Q: What is the target?

A: A protein from the Bacteroidota/Chlorobiota group containing an HxlR-type helix-turn-helix domain. The site is mostly helical, mixing hydrophobic patches with charged side chains.

Q: The target sequence is: MFVCSPETCPVTYTTSIIGGRWKPIIIYLISEGICRFGDMQRSMPLITKTMLTQELRDLERNGIIHRQVFAEIPPRVEYSLTDWGKKTLPVLQAMAVWGNEFRAKQ

The starting binder, a nanobody numbered sequentially along its chain, is: QVQLQESGGGLVQPGGSLRLSCAASGSISRIFEIGWYRQPPGKQREWVATIFSRGTTIYADSVKGRFAISRDNAKNTVYLQMNDLKPEDTAVYYCNAGHGGTDSWGQGTQVTVSS

The predicted pose of the binder on its target:
Amino acid sequence: MFVCSPETCPVTYTTSIIGGRWKPIIIYLISEGICRFGDMQRSMPLITKTMLTQELRDLERNGIIHRQVFAEIPPRVEYSLTDWGKKTLPVLQAMAVWGNEFRAKQ
Amino acid sequence: QVQLQESGGGLVQPGGSLRLSCAASGSISRIFEIGWYRQPPGKQREWVATIFSRGTTIYADSVKGRFAISRDNAKNTVYLQMNDLKPEDTAVYYCNAGHGGTDSWGQGTQVTVSS
């Protein structure tokens, strides 16, 4: 009987929330203090505005980031990591260590 | 396009220390990540450490606790402080800015730890 599925695998569940091409980069950028939409877009020149908007919404919906609007003229919007968002950092750092070691040997 | 130049290598006894420098020809303040790599004699190149734009660092297990990477944006330089050096740390050391589009490697700087 085959029992391994996305619904039961915690690794697959994790990647459904913080995986993909952009979500890890966005989490790292926010952790480094790059927390406004325009600054993120400048740090990721290949991302479209539509894609960045969708990625941020997904991360917010899943409780990884928090979006705050400051009452200024014009309004200032900043993103920050939630407590759960901060807990993703050791996971992403472990992936980066593995990726750096694997890439160096290629 | 930022050009990188490694320096600070040399011959050192086991247990000793060295500080490597990676000087950039242009500003490093907006380079997202800069890393140190090494190639031991007769072996494949391996990753050593990475520093991100705002100072977060990650290390290979073999150097964790002994090496420290840092950056000085005003001097456009990244450093690798190597303490408690061991013979297995003998290698040519390279720095590389993987952000910004070049895969070229410089000549590196030789570190030799003689027992």

How do they meet?

A: Binder Phe32, in CDR1, rests on target Tyr28 and Leu29. In CDR2, Arg54 and Thr56 hydrogen-bond to target Glu32, Thr50 bonds to target Asn100, and Ile58 covers target Ala96 and Val97. Framework Tyr37 and Trp47 lie along that same helix. All structures and outcomes here are computed, not measured, so real binding may differ.

Q: Does R54G, in CDR2, hurt or help binding?

A: It is predicted to help, and becomes the working design. Arginine packs against and hydrogen-bonds to target Glu32, which glycine only grazes. The contacts don't explain the gain; perhaps glycine lets the loop turn more comfortably.

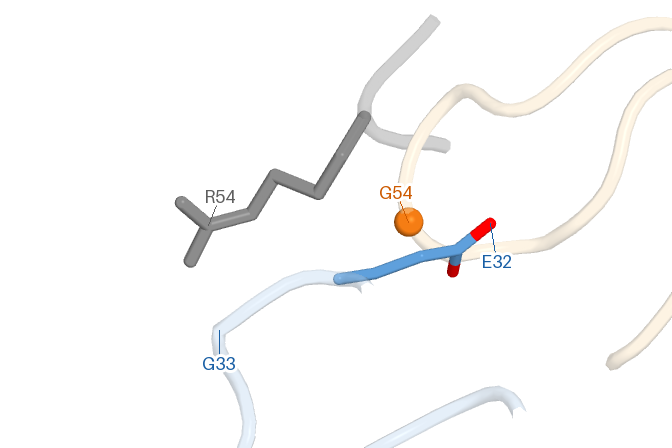
R54G beside target Glu32 and Gly33, with the old side chain gray, the new orange and target residues blue. Throughout, dashed lines are the polar contacts of just the one model drawn; the text follows the consensus of the predictions, so the two can differ.

Q: Are F32P and T56F expected to enhance or reduce affinity?

A: Expected to reduce it. Proline gives up binder Phe32's hydrophobic contact with target Ile25, Tyr28 and Leu29. Phe56 leans on target Tyr28 and Glu32, but threonine's hydrogen bonds disappear. A new salt bridge from binder Asp103 to target Arg103 apparently cannot compensate.

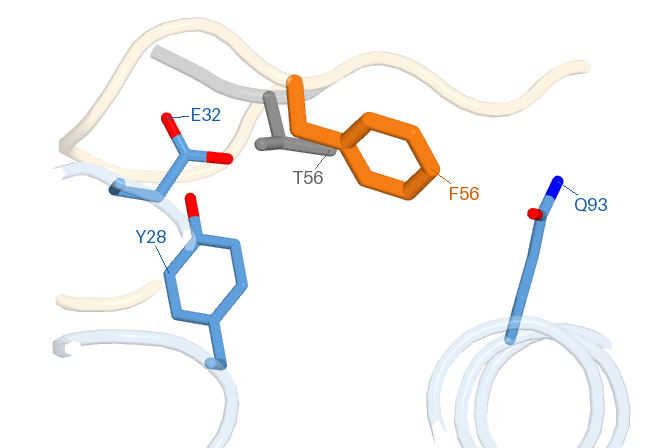
T56F with target Tyr28, Glu32 and Gln93.

Q: Is T56I with N96T, in CDR3, harmful or helpful to the complex?

A: Harmful in the prediction, with no reliable placement of the binder. Isoleucine lacks the hydroxyl that bonds to target Glu32, a plausible cause. Binder Asn96 has no stable target contact to lose, but could matter indirectly.

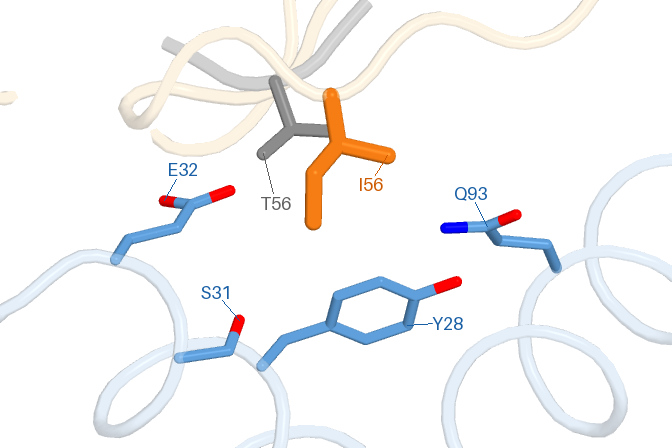
T56I with target Tyr28, Ser31, Glu32 and Gln93.

Q: Do R30Q and S53Q hurt or help?

A: They are predicted to help, and both stay. In CDR1, Gln30 settles against target Arg42, which arginine only brushes, possibly because of like charge. In CDR2, Gln53 reaches further than serine, touching target Ile34 and hydrogen-bonding to target Ser43. Binder Ile58 loses target Ala96.

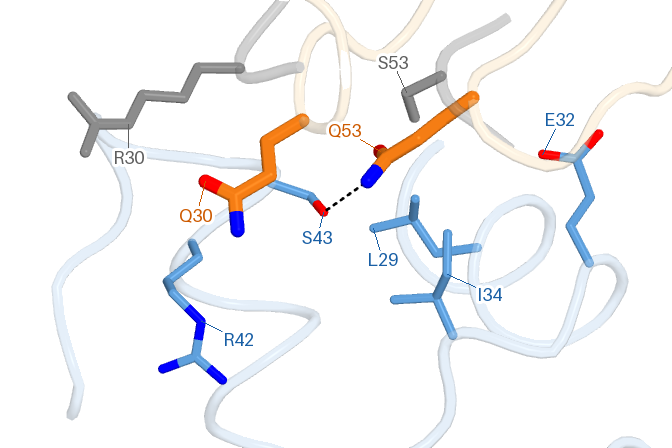
S53Q and R30Q with target Leu29, Ile34, Arg42 and Ser43.

Q: Should F52Y and G98E raise or lower affinity?

A: They are expected to lower it sharply, leaving the binding position uncertain. Binder Phe52 lightly touches target Tyr28, Glu32 and Ala96, where an added hydroxyl may not fit. Binder Gly98 makes no lasting contact, so the cause is unresolved.

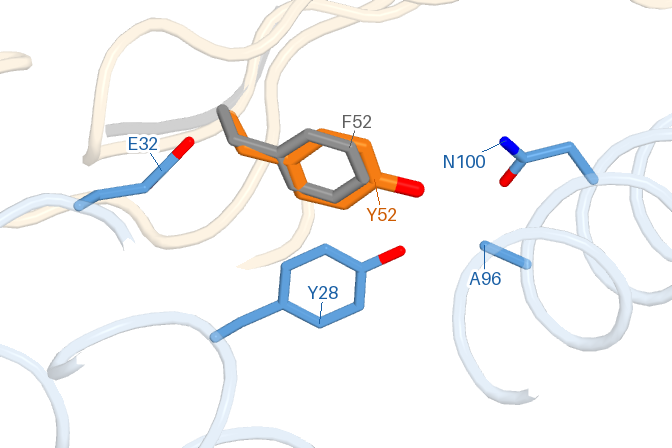
F52Y laid onto the earlier pose, with target Tyr28, Glu32, Ala96 and Asn100.

Q: Are F32M and G54N harmful or helpful?

A: Very harmful, the model predicts, and it cannot place this candidate convincingly. Flexible methionine may cover target Ile25, Tyr28 and Leu29 less well than a ring. Asparagine might also disturb the turn where Gly54's backbone now bonds to target Glu32.

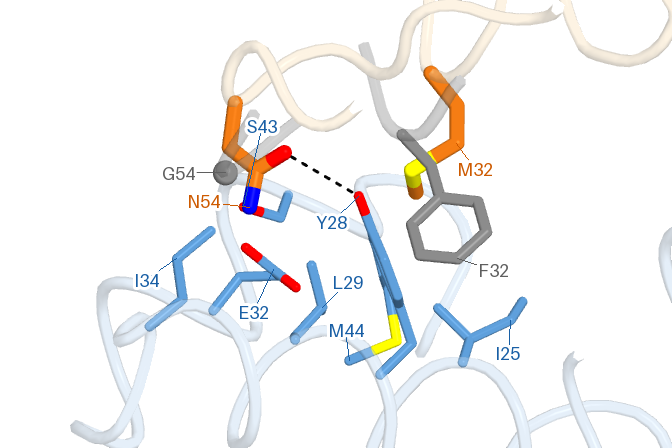
F32M and G54N with target Ile25, Tyr28, Leu29 and Glu32.

Q: Does going small there, with F32G and G54A, hurt or help?

A: Predicted to hurt. Glycine leaves the hydrophobic patch uncovered, and Ala54 touches target Glu32 without the backbone bond. The binder shifts: its Arg45 meets target Ala104, but its Gln53 loses the bond to target Ser43 and its Thr56 the backbone bond to target Glu32.

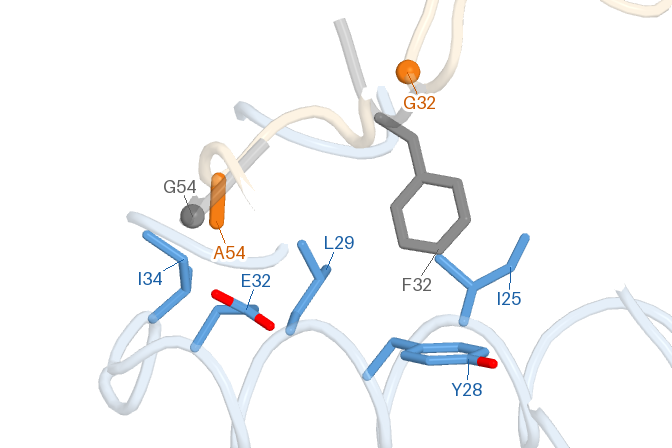
F32G and G54A with target Ile25, Tyr28, Leu29 and Glu32.

Q: Is restoring two starting residues, through Q53S and G54R, affinity-enhancing or affinity-reducing?

A: Expected to be reducing. Serine loses the bond to target Ser43 and hardly reaches target Ile34. Arg54 adds packing on target Glu32 and binder Ile58 regains target Ala96, evidently too little in return.

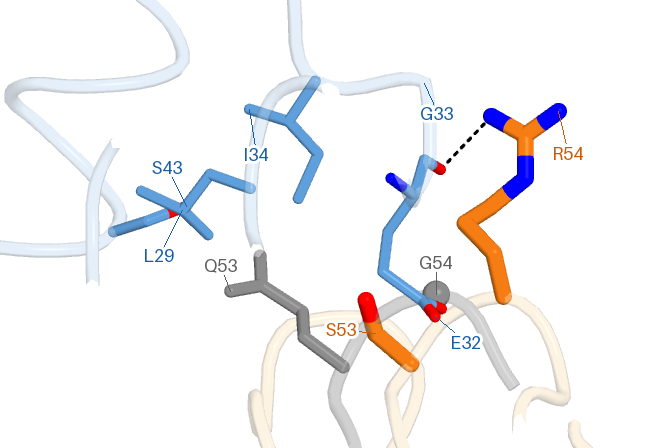
Q53S and G54R with target Glu32, Ile34 and Ser43.

Q: Are Q30N and T56S harmful or helpful?

A: Predicted to be helpful, so both join the working design. These smaller side chains preserve the contacts: Asn30 lies against target Arg42, and Ser56 keeps both hydrogen bonds to target Glu32. Binder Phe52 now packs on that glutamate too, perhaps given room by the missing methyl.

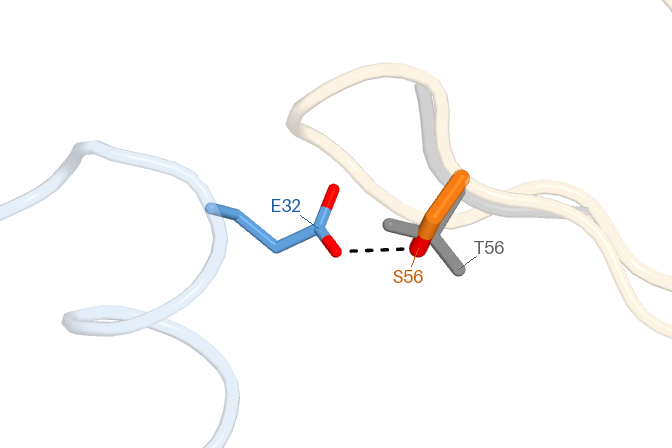
T56S with target Glu32.

Q: Does T50H with G54R hurt or help?

A: It hurts badly in the prediction. Histidine loses threonine's hydrogen bond to target Asn100. Arg54 gains contacts with target Glu32 and Ile34, but binder Phe52's packing and Ser56's backbone bond both leave that glutamate.

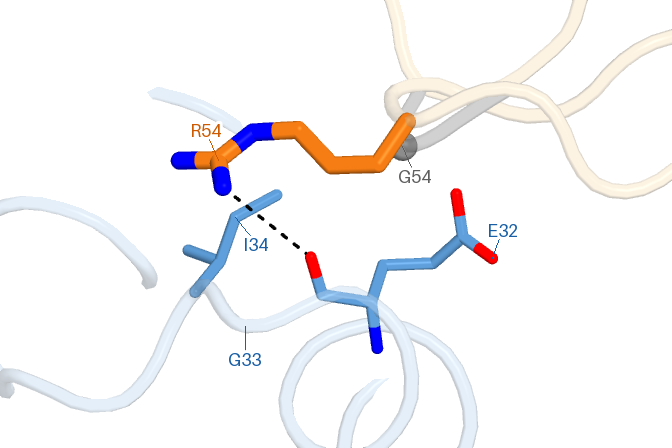
G54R with target Glu32, Gly33 and Ile34.

Q: Would N30R with G54R enhance or reduce affinity?

A: Expected to reduce it. Arg30 only skims target Arg42. Arg54 trades the backbone bond to target Glu32 for contact with target Ile34, seemingly displacing binder Gln53. Binder Phe52 and Ser56 suffer the same losses as before.

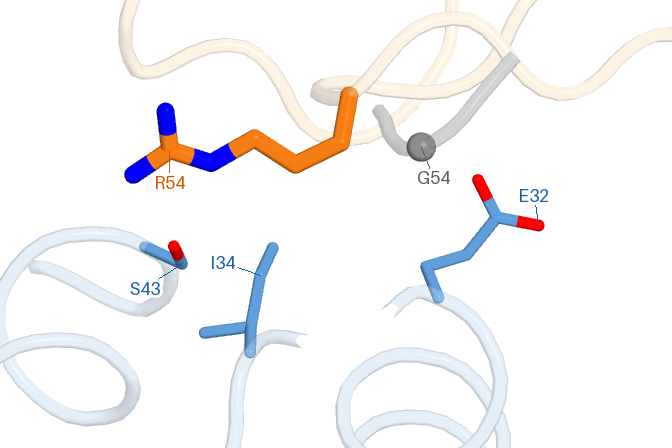
G54R with target Glu32, Ile34 and Ser43.

Q: Are E33K and S56D harmful or helpful?

A: Predicted to be very harmful, with no dependable arrangement of the complex. Both invite repulsion: lysine replaces the CDR1 glutamate salt-bridged to target Arg103, and aspartate puts negative charge beside target Glu32.

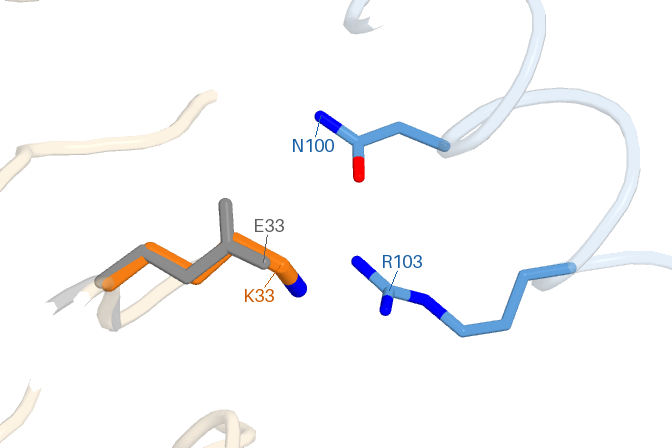
E33K laid onto the earlier pose, with target Asn100 and Arg103.

Q: Do T50R and S56Q hurt or help?

A: They are predicted to hurt greatly, and the binder's placement becomes doubtful. Both replace short hydroxyl side chains, bonded to target Asn100 and Glu32 respectively, with long ones that may not fit.

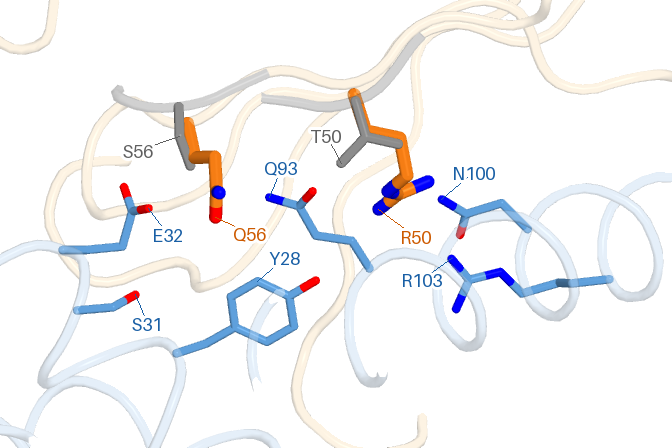
S56Q and T50R laid onto the earlier pose, with target Glu32, Asn100 and Arg103.

Q: Are G55S and G98L likely to enhance or reduce affinity?

A: Expected to enhance it, and both carry forward. Ser55 retains glycine's backbone bond to target Glu32. Leu98 only brushes target Arg103, but binder Asn96 gains a hydrogen bond and binder Asp103 a salt bridge to that arginine. Leucine may help position CDR3, though neither swap is tested alone.

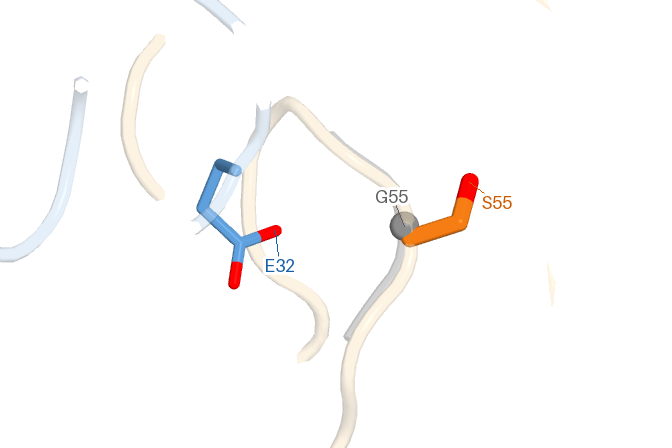
G55S with target Glu32.

Q: Is E33Q with Q53R harmful or helpful?

A: Helpful by prediction, and this candidate becomes the working design. Gln33 surrenders the salt bridge to target Arg103, which binder Asp103 still engages. Arg53 keeps the contacts with target Ile34 and Ser43, adds target Leu29, and reaches target Asp39 with a salt bridge and a hydrogen bond to its backbone. That plausibly outweighs the like charge of nearby target Arg42. Binder Asn30 and His99 also engage target Ser43, while binder Phe52 leaves target Glu32.

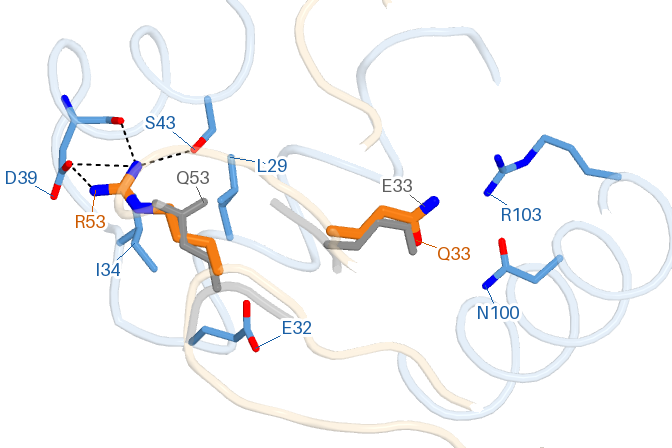
Q53R and E33Q with target Leu29, Ile34, Asp39, Ser43 and Arg103.

Q: Do T50Q and D103S hurt or help?

A: The prediction is that they hurt severely. Gln50 still hydrogen-bonds to target Asn100, but serine cannot form the salt bridge to target Arg103. With binder Glu33 already gone, that loss is a likely cause, although glutamine's bulk may contribute.

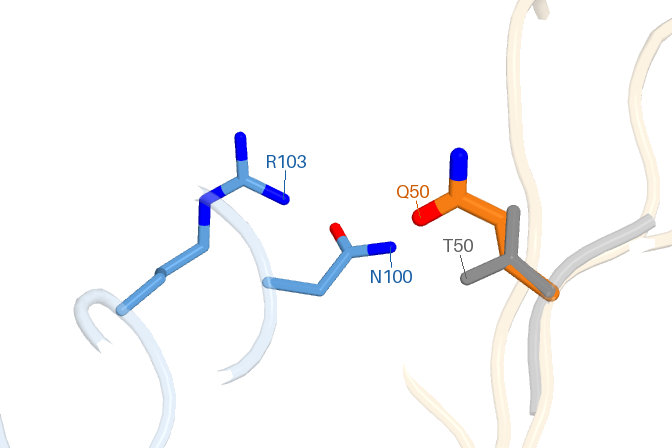
T50Q with target Asn100 and Arg103.

Q: Are G54E and D103V affinity-enhancing or affinity-reducing?

A: Expected to be strongly reducing, with no trustworthy binding position. Glutamate brings negative charge to a spot whose backbone bonds to target Glu32, and valine removes the acid paired with target Arg103. Either could be responsible.

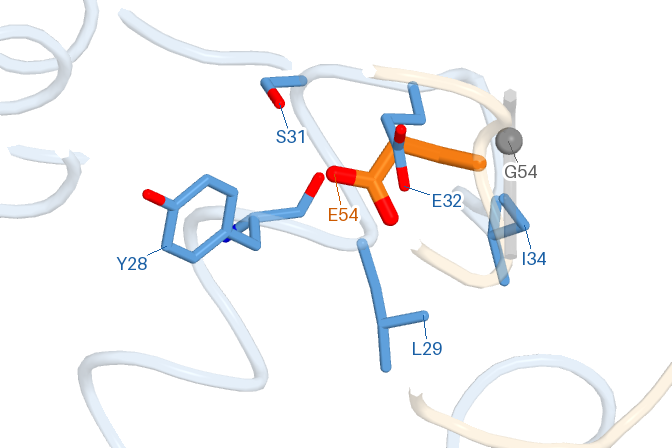
G54E laid onto the earlier pose, with target Tyr28, Glu32 and Ile34.

Q: Is G54N with I58R harmful or helpful?

A: Very harmful in the model. Asn54 keeps the backbone bond to target Glu32, and Arg58 leaves target Ala96 for Val97 while bonding to target Gln93. Despite other new contacts, binder Asn30 loses target Arg42 and Ser43, and binder Arg45 loses target Lys105. The larger residues may unseat the interface's edges.

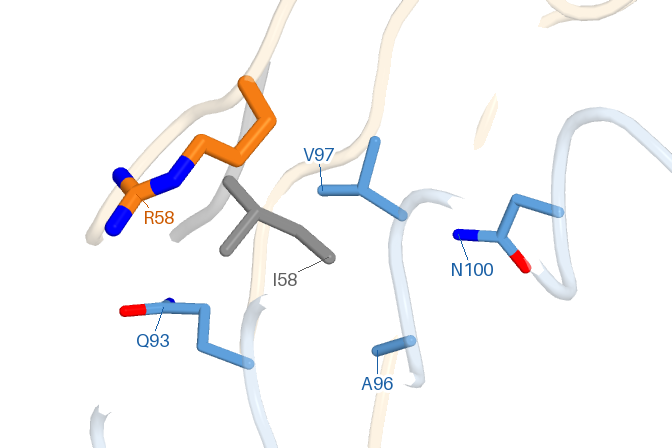
I58R with target Gln93, Ala96, Val97 and Asn100.

Q: Do S55K and I58V hurt or help?

A: Predicted to hurt. Lys55, like serine in the working design, scarcely touches target Glu32, so its charge finds no partner. Valine keeps contact with target Gln93 but seems too short for target Ala96.

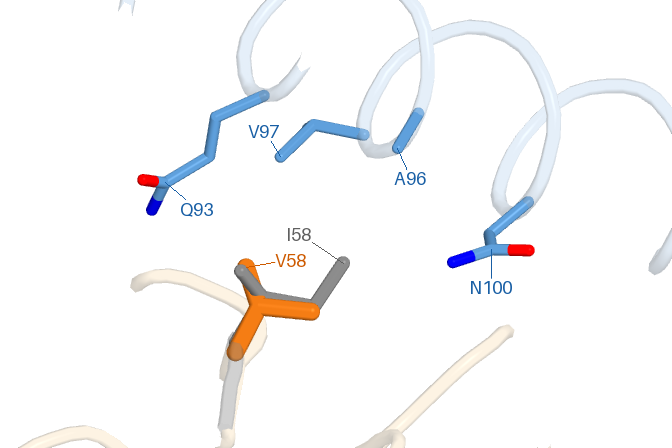
I58V with target Gln93, Ala96, Val97 and Asn100.

Q: Which design comes out best?

A: The working design reached with E33Q and Q53R. It carries R30N, E33Q, S53R, R54G, G55S, T56S and G98L, and is predicted to bind far better than the start, with a confidently modelled interface.

Its sequence is: QVQLQESGGGLVQPGGSLRLSCAASGSISNIFQIGWYRQPPGKQREWVATIFRGSSTIYADSVKGRFAISRDNAKNTVYLQMNDLKPEDTAVYYCNALHGGTDSWGQGTQVTVSS

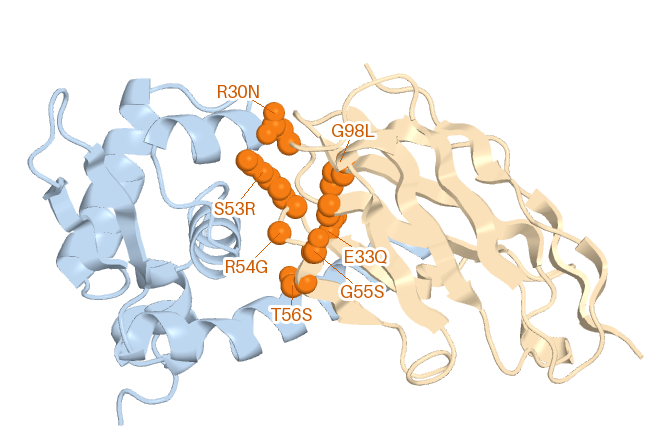
The final complex, target pale blue and binder pale orange, with side chains that differ from the start as orange spheres.

Q: What does this target want from a binder?

A: The predictions favor phenylalanine at binder position 32 over target Ile25, Tyr28 and Leu29, and a compact CDR2 turn at target Glu32, with glycine at 54 and a small hydroxyl at 56. They favor a long side chain at 53, ideally arginine reaching target Asp39, a neutral amide at 30 beside target Arg42, and an acid, such as binder Asp103, facing target Arg103. Binder Thr50 and Ile58 suit the helix around target Ala96 and Asn100, supported by framework Tyr37 and Trp47.

They disfavor losing the ring at binder position 32, enlarging 50, 54 or 56, placing acids beside target Glu32, and leaving target Arg103 without an acidic partner. Only R54G is tested alone, so the other preferences are inferences from paired swaps.